The target is a Tir chaperone protein (CesT) family protein from Gemmobacter.

Target sequence: MTLEDLAQALTRAGFAGVELAPPLVYARGDGPSAPEFTATLADGVLLTQRFDVRAPEAALSDWKISQRGRLSIVNGETHLTLLVPEPDLALALPVWRGLMQAASKAAVSWRRGQRPLHGM

Starting nanobody, numbered sequentially along the chain: QVQLQESGGGLVQAGGSLRLSCAASGSFTRILIMGWYRQAPGKQRELLASITDGGSINYADSVKDRFTISRDNAKNTVYLQINSLKPEDTAVYYCNSFVTLPNLAIRRYWGQGTQVTVSS

Backbone model:
């Protein structure tokens, strides 16, 4: 599939704000505060949502046990990712919506668990 | 709920200068990166310059001698000083930003664009 095909698939799934910005496609969930994510081609479809917080190691480990996809730390950010084989994309997109909602709900607690630099 | 408002475009003689401004407003935790793009008729949008909240700057090779980006974090405003303007610089200039929302998700925003026209 091409990035154009991927953008069309995201639009058909009901995501908003779908925009090609090669090598990425940007898209959003529903609503005015909806999370933004990217999709790209990398031996399948790689879906990524970025958070401006470093999740603690316990959160990464708990996610791996309890949820699909992966939380990882990239350059001080937490990235939620899901790698989907191309034929499975349509079935995976409802799962991806749920993962983004769960991560967005959890992200504020990741900051509360974050230790201050040299603080009290 | 974040808006980027550009200003400072217009008509200018070749060899002249303009200063573009982009102010961010709305609900956000912080602004990670602000940048300027342009799009001439029939061409793809191209990145010109970007500046991080820490002050790291990047320029496209095509403009690095003539364009200067700067940022006022207190006003949530980015500037682009464009000097020695050529007719080839005629384009719509867009502000872009990556913003940390209150839920810690990172999201991209675009301004509406401001026209720069360079006459010979």
């Amino acid at each position: 599939m091409t990035l154009e095909d991927l953008a069309q698939a995201l639009t058909r799934a009901g995501f908003a704000g779908v925009e090609l910005a090669p090598p990425l496609v940007y898209a959003r969930g529903d609503g005015p505060s909806a999370p933004e994510f990217t999709a790209t081609l990398a031996d399948g479809v790689l879906l990524t949502q970025r958070f401006d917080v470093r999740a603690p190691e316990a959160a990464l480990s708990d996610w791996k046990i309890s949820q699909r996809g992966r939380l990882s730390i990239v350059n001080g950010e937490t990235h939620l990712t899901l790698l989907v084989p191309e034929p499975d994309l349509a079935l995976a997109l409802p799962v991806w919506r749920g993962l983004m909602q769960a991560a967005s709900k959890a992200a504020v607690s990741w900051r509360r668990g974050q230790r201050p630099l040299h603080g009290m | 709920q974040v808006q980027l408002q550009e200003s400072g475009g217009g008509l200018v003689q070749a060899g002249g200068s303009l200063r573009l401004s982009c102010a961010a407003s709305g609900s956000f935790t912080r602004i990670l990166i602000m940048g300027w793009y342009r799009q001439a008729p029939g061409k793809q949008r191209e990145l010109l310059a970007s500046i991080t909240d820490g002050g790291s700057i990047n320029y496209a090779d095509s403009v690095k001698d003539r364009f200067t980006i700067s940022r006022d974090n207190a006003k949530n405003t980015v500037y682009l000083q464009i000097n020695s303007l050529k007719p080839e610089d005629t384009a719509v200039y867009y502000c872009n930003s990556f913003v940390t929302l209150p839920n810690l998700a990172i999201r991209r925003y675009w301004g509406q664009g401001t026209q720069v026209t360079v006459s010979s």

Every structure and outcome here is a model's prediction about the interface, and none is a laboratory measurement.

## R108Y

Binder Arg108, in CDR3, forms a salt bridge with target Glu19, rests against Tyr26 and hydrogen-bonds through its backbone to Glu36. What does R108Y do?

Prediction: The mutant is expected to be a far weaker binder, and the model cannot place it reliably. Tyrosine presumably cannot replace a positive charge beside two glutamates. The starting design remains the baseline.

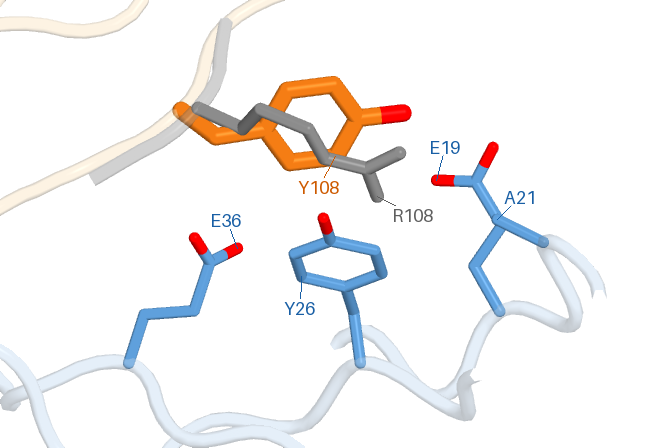
R108Y overlaid on the baseline pose, with the old side chain gray, the new one orange, and target Glu19, Tyr26 and Glu36 blue. The close-ups each come from a single predicted structure, whose polar contacts are dashed; the text goes by what most predictions agree on, which may be fewer bonds.

## R30F

In CDR1, binder Arg30 makes a salt bridge with target Asp52. How does R30F fare?

Prediction: It comes out far behind, with no dependable pose. The likely cost is the salt bridge, which phenylalanine cannot form.

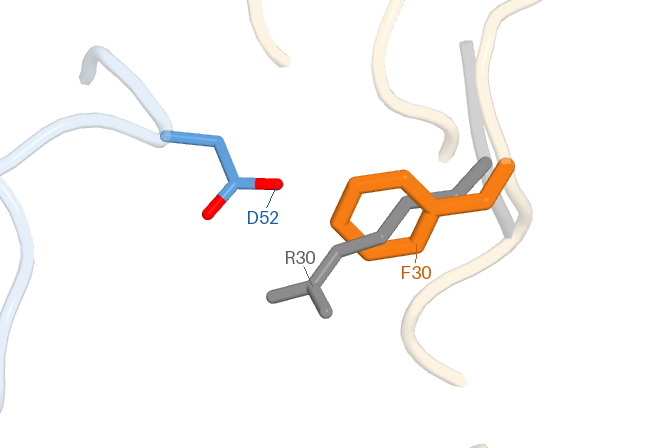
R30F overlaid on the baseline pose, with target Asp52.

## L104E

Binder Leu104, in CDR3, shares a backbone hydrogen bond with target Asp52 and nestles against Val53, Ala107 and Arg111. What follows from L104E?

Prediction: The change is predicted to be very damaging, leaving the binding geometry uncertain. Despite target Arg111, this patch may be too nonpolar for a carboxylate.

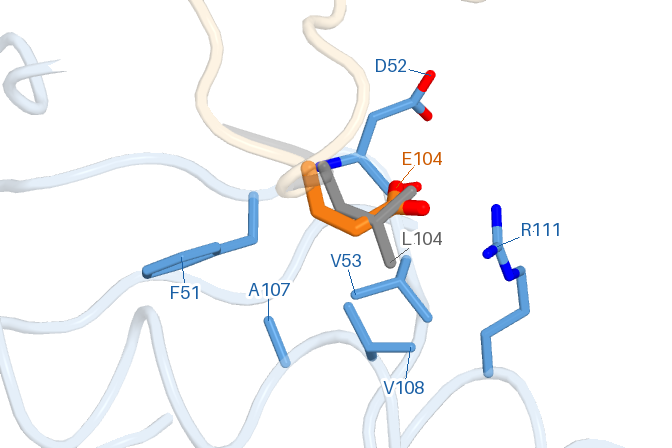
L104E overlaid on the baseline pose, with target Asp52, Val53, Ala107 and Arg111.

## I106S

The binder's CDR3 residue Ile106 pairs backbones with target Arg50 and lies against Arg50, Phe51, Asp52 and Glu77. What happens with I106S?

Prediction: It is predicted to weaken binding, and no clear pose emerges. Small, polar serine probably cannot cover the surface that isoleucine does.

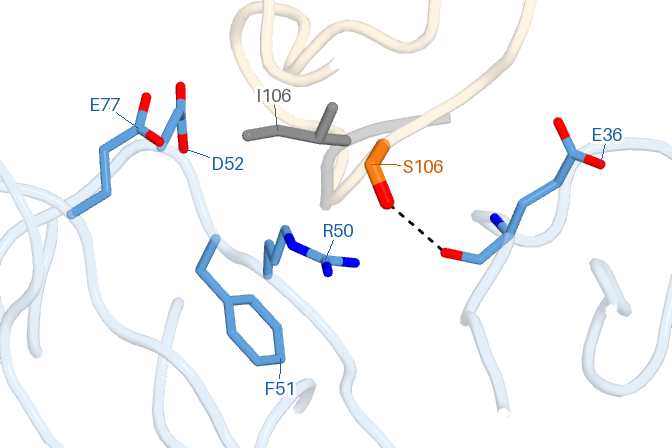
I106S with target Arg50, Phe51, Asp52 and Glu77.

## D53S/P102A

Neither binder Asp53 in CDR2 nor Pro102 in CDR3 touches the target consistently. What should we expect of D53S/P102A?

Prediction: The pair is predicted to strengthen binding, and this mutant becomes the baseline. Ser53 has no lasting contact and Ala102 only grazes target Val108, so contacts do not explain the gain. Altered charge or loop flexibility might contribute, but neither change can be credited alone.

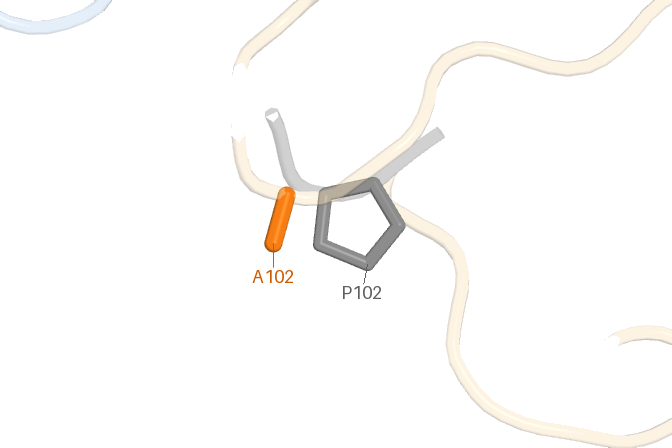
P102A, with no target residue near enough to draw.

## S56R/N103S

Binder Ser56, in CDR2, has no regular target partner, while Asn103, in CDR3, brushes target Phe51, Ser104, Ala107 and Val108. Where does S56R/N103S land?

Prediction: It comes out far behind the baseline and cannot be placed with confidence. Such light contacts offer little explanation, and either change could be responsible.

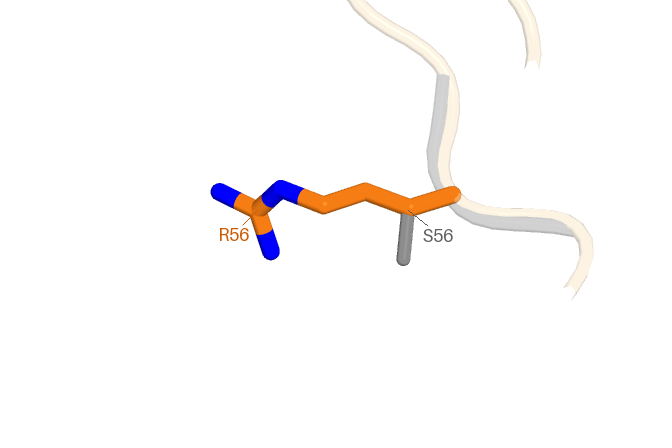
S56R overlaid on the baseline pose, with no target residue near enough to draw.

## A105G

Binder Ala105, in CDR3, sits against target Phe51. What is the effect of A105G, which removes its methyl group?

Prediction: The change is predicted to be very harmful, with no reliable pose. In this loop sequence, glycine may cost both a nonpolar contact and some backbone restraint.

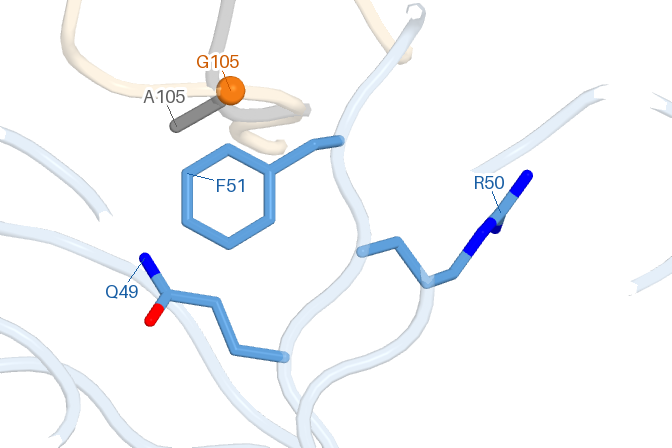
A105G overlaid on the baseline pose, with target Gln49, Arg50 and Phe51.

## L32A/R107K

Binder Leu32, in CDR1, leans on target Asp52. Binder Arg107, in CDR3, touches target Glu36 and hydrogen-bonds to the backbone of Pro32 and Ala34, close to the like-charged Arg28. How does L32A/R107K compare?

Prediction: This mutant is expected to be a weaker binder. Ala32 loses steady contact, while Lys107 keeps arginine's contacts except the bond to target Pro32, and remains near Arg28. Either loss could matter.

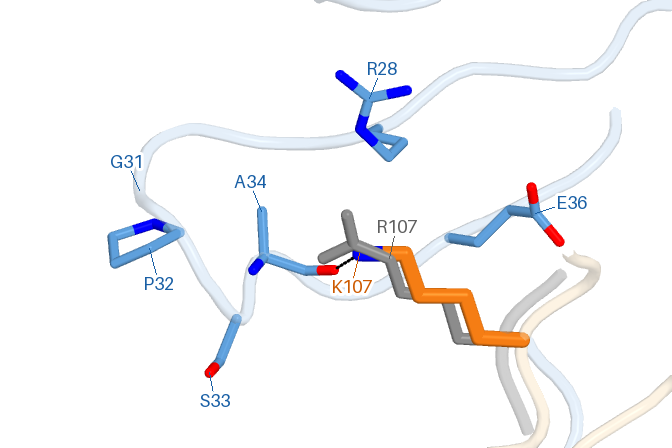
R107K with target Arg28, Pro32, Ala34 and Glu36.

## F98E

Binder Phe98, in CDR3, rests against target Tyr26. What happens when F98E exchanges the ring for an acid?

Prediction: The change is predicted to be advantageous and joins D53S/P102A in the baseline. Glu98 gives up the Tyr26 contact and forms a salt bridge with target Arg50. That charge pair appears to be worth more here than the aromatic contact.

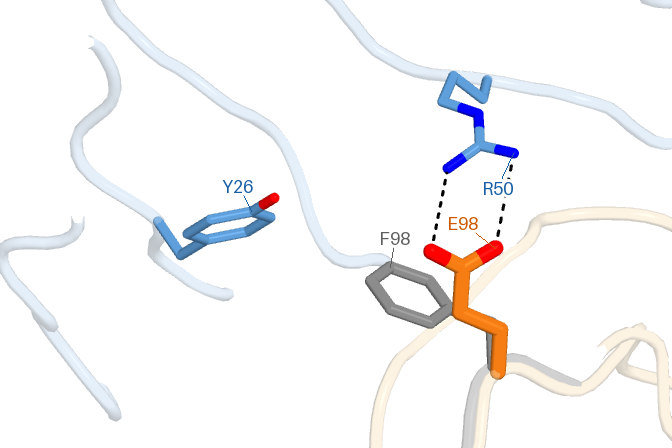
F98E with target Tyr26 and Arg50.

## L104G

The side chain of binder Leu104 still meets target Val53, Ala107 and Arg111. What comes of removing it with L104G?

Prediction: It is predicted to weaken binding. The backbone bond to target Asp52 survives, and the backbone of binder Ala102 gains a hydrogen bond to target Arg111. That apparently does not repay the lost packing.

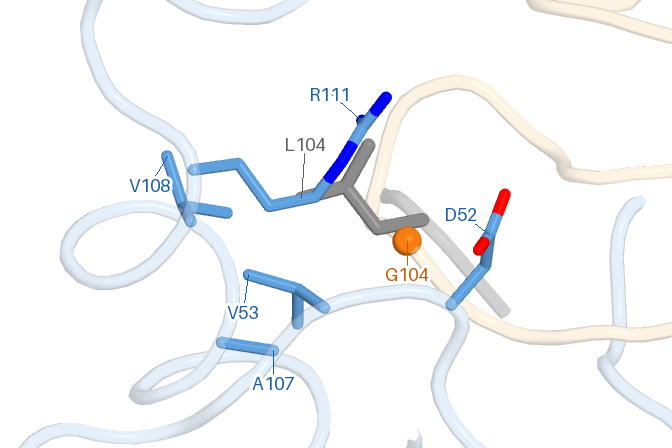
L104G with target Asp52, Val53, Ala107 and Arg111.

## L104G/A105G

Binder Leu104 covers target Val53, Ala107 and Arg111, and binder Ala105 meets target Phe51. What do the two glycines of L104G/A105G do together?

Prediction: The pair is predicted to be tolerated, about level with the baseline, which stays unchanged. Gly104 keeps only its backbone bond to target Asp52, and Gly105 skims target Pro35, Arg50 and Phe51.

Binder Ile106 moves its backbone bond from target Arg50 to Glu36 and loses touch with Phe51 and Glu77, while binder Leu101 settles against target Pro35. A more flexible loop seems to find another arrangement, which may offset the cost each glycine carries alone.

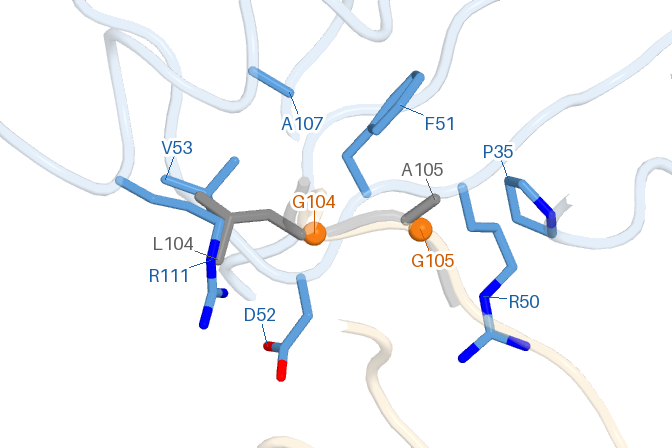
L104G/A105G with target Pro35, Arg50, Phe51, Asp52 and Val53.

## R108T

In the baseline, binder Arg108 forms salt bridges with both target Glu19 and Glu36 and lies against Tyr26. How does R108T fare?

Prediction: It is predicted to weaken binding greatly, and its placement is unresolved. Short, neutral threonine is probably unable to span the two acids.

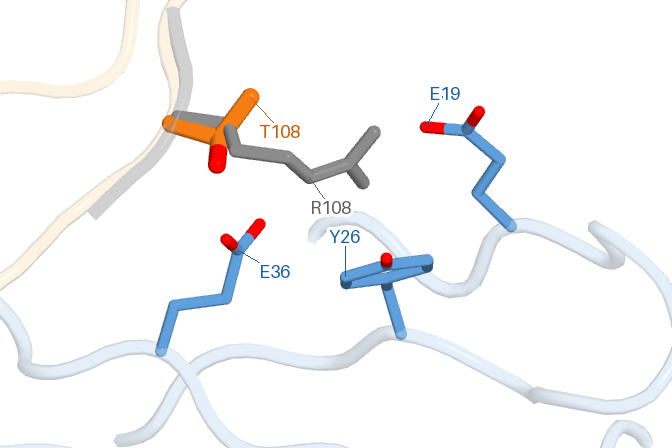
R108T overlaid on the baseline pose, with target Glu19, Tyr26 and Glu36.

## R108L

R108L puts a nonpolar side chain where binder Arg108 meets target Glu19, Tyr26 and Glu36. What is the result?

Prediction: The mutant comes out far behind, without a trustworthy pose. With tyrosine, threonine and leucine all faring badly, the missing positive charge is the likeliest common cause.

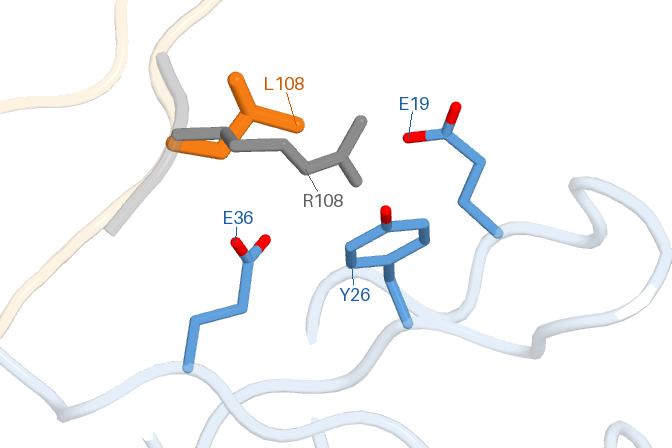
R108L overlaid on the baseline pose, with target Glu19, Tyr26 and Glu36.

## L104S

What if L104S brings a small hydroxyl side chain to binder Leu104's place against target Val53, Ala107 and Arg111?

Prediction: The change is predicted to be harmful. Ser104 keeps the backbone bond to target Asp52 and the Val53 contact, and hydrogen-bonds to Arg111. The new bond seems worth less than leucine's packing against target Ala107 and Arg111.

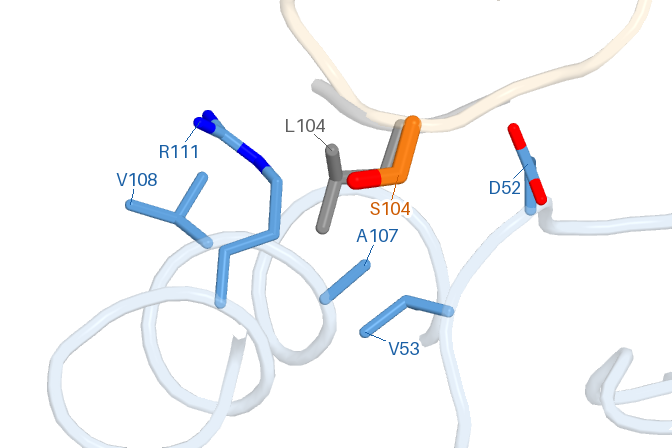
L104S with target Asp52, Val53, Ala107 and Arg111.

## I57T/L104G

Binder Ile57, in CDR2, has no persistent target contact, while binder Leu104 touches target Val53, Ala107 and Arg111. Where does I57T/L104G land?

Prediction: It comes out behind. Thr57 finds no steady partner, and the contacts echo L104G alone: Gly104 holds the backbone of target Asp52, and binder Ala102 bonds to target Arg111. The absent leucine is the probable cost.

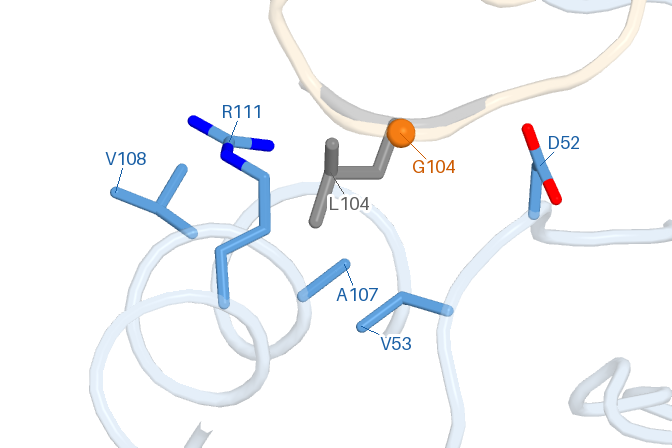
L104G with target Asp52, Val53, Ala107 and Arg111.

## L104W

What happens when L104W sets a large aromatic ring where binder Leu104 contacts target Val53, Ala107 and Arg111?

Prediction: A much weaker binder is expected, and the model settles on no convincing pose. Tryptophan may be too bulky for the space beside the target helix.

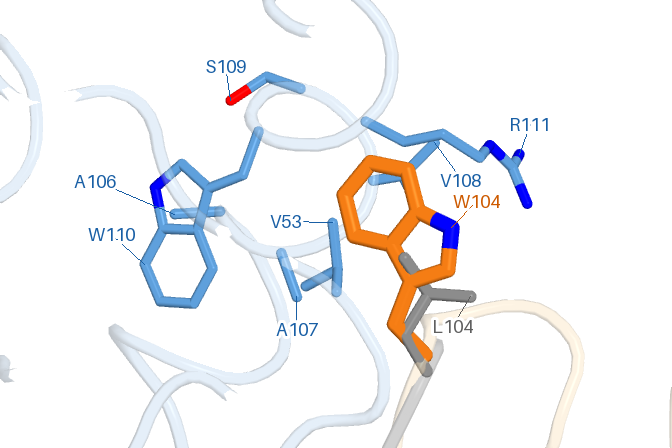
L104W overlaid on the baseline pose, with target Val53, Ala107, Val108 and Arg111.

## L104T

L104T offers target Val53, Ala107 and Arg111 a short, branched, polar side chain in place of binder Leu104. How does it compare?

Prediction: It is predicted to weaken binding. Thr104 retains the backbone bond to target Asp52 and touches Val53 and Arg111, but not Ala107. Leucine's longer nonpolar reach probably fits better.

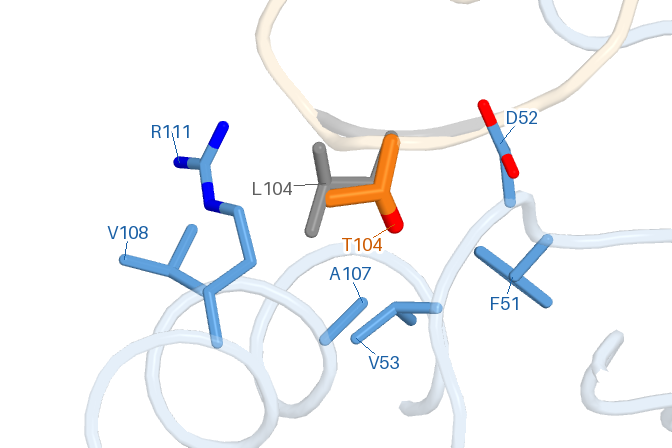
L104T with target Asp52, Val53, Ala107 and Arg111.

## What the target wants

The best design overall is D53S/P102A/F98E. It comes out far ahead of the start in the prediction, and its interface is modelled with moderate confidence.

Final sequence: QVQLQESGGGLVQAGGSLRLSCAASGSFTRILIMGWYRQAPGKQRELLASITSGGSINYADSVKDRFTISRDNAKNTVYLQINSLKPEDTAVYYCNSEVTLANLAIRRYWGQGTQVTVSS

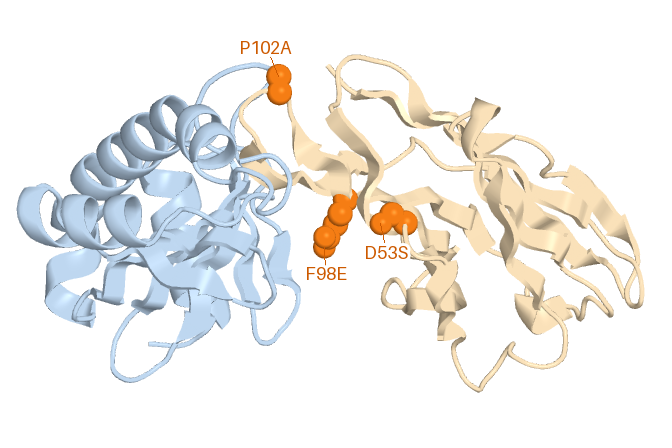
The final complex, with the target pale blue, the binder pale orange and the D53S/P102A/F98E side chains as orange spheres.

The predictions favor a CDR3 that pairs its backbone with target Arg50 and Asp52 and supplies nonpolar side chains of fitting size. Binder Leu104 reaches target Val53, Ala107 and Arg111, while binder Ala105 and Ile106 lie against target Phe51.

Around this core, they favor complementary charges: binder Arg108 for target Glu19 and Glu36, binder Arg30 for target Asp52, and binder Glu98 for target Arg50. Binder Thr100, Arg107 and Trp110 add hydrogen bonds, though no mutant isolates their value. Binder Ser53 and Ala102 are favored as a pair, for unclear reasons.

On the binder, the predictions argue against neutral residues at 108, phenylalanine at 30, serine at 106, and small, acidic or very bulky residues at 104. Glycine at either 104 or 105 alone is also disfavored, and the two together only draw level.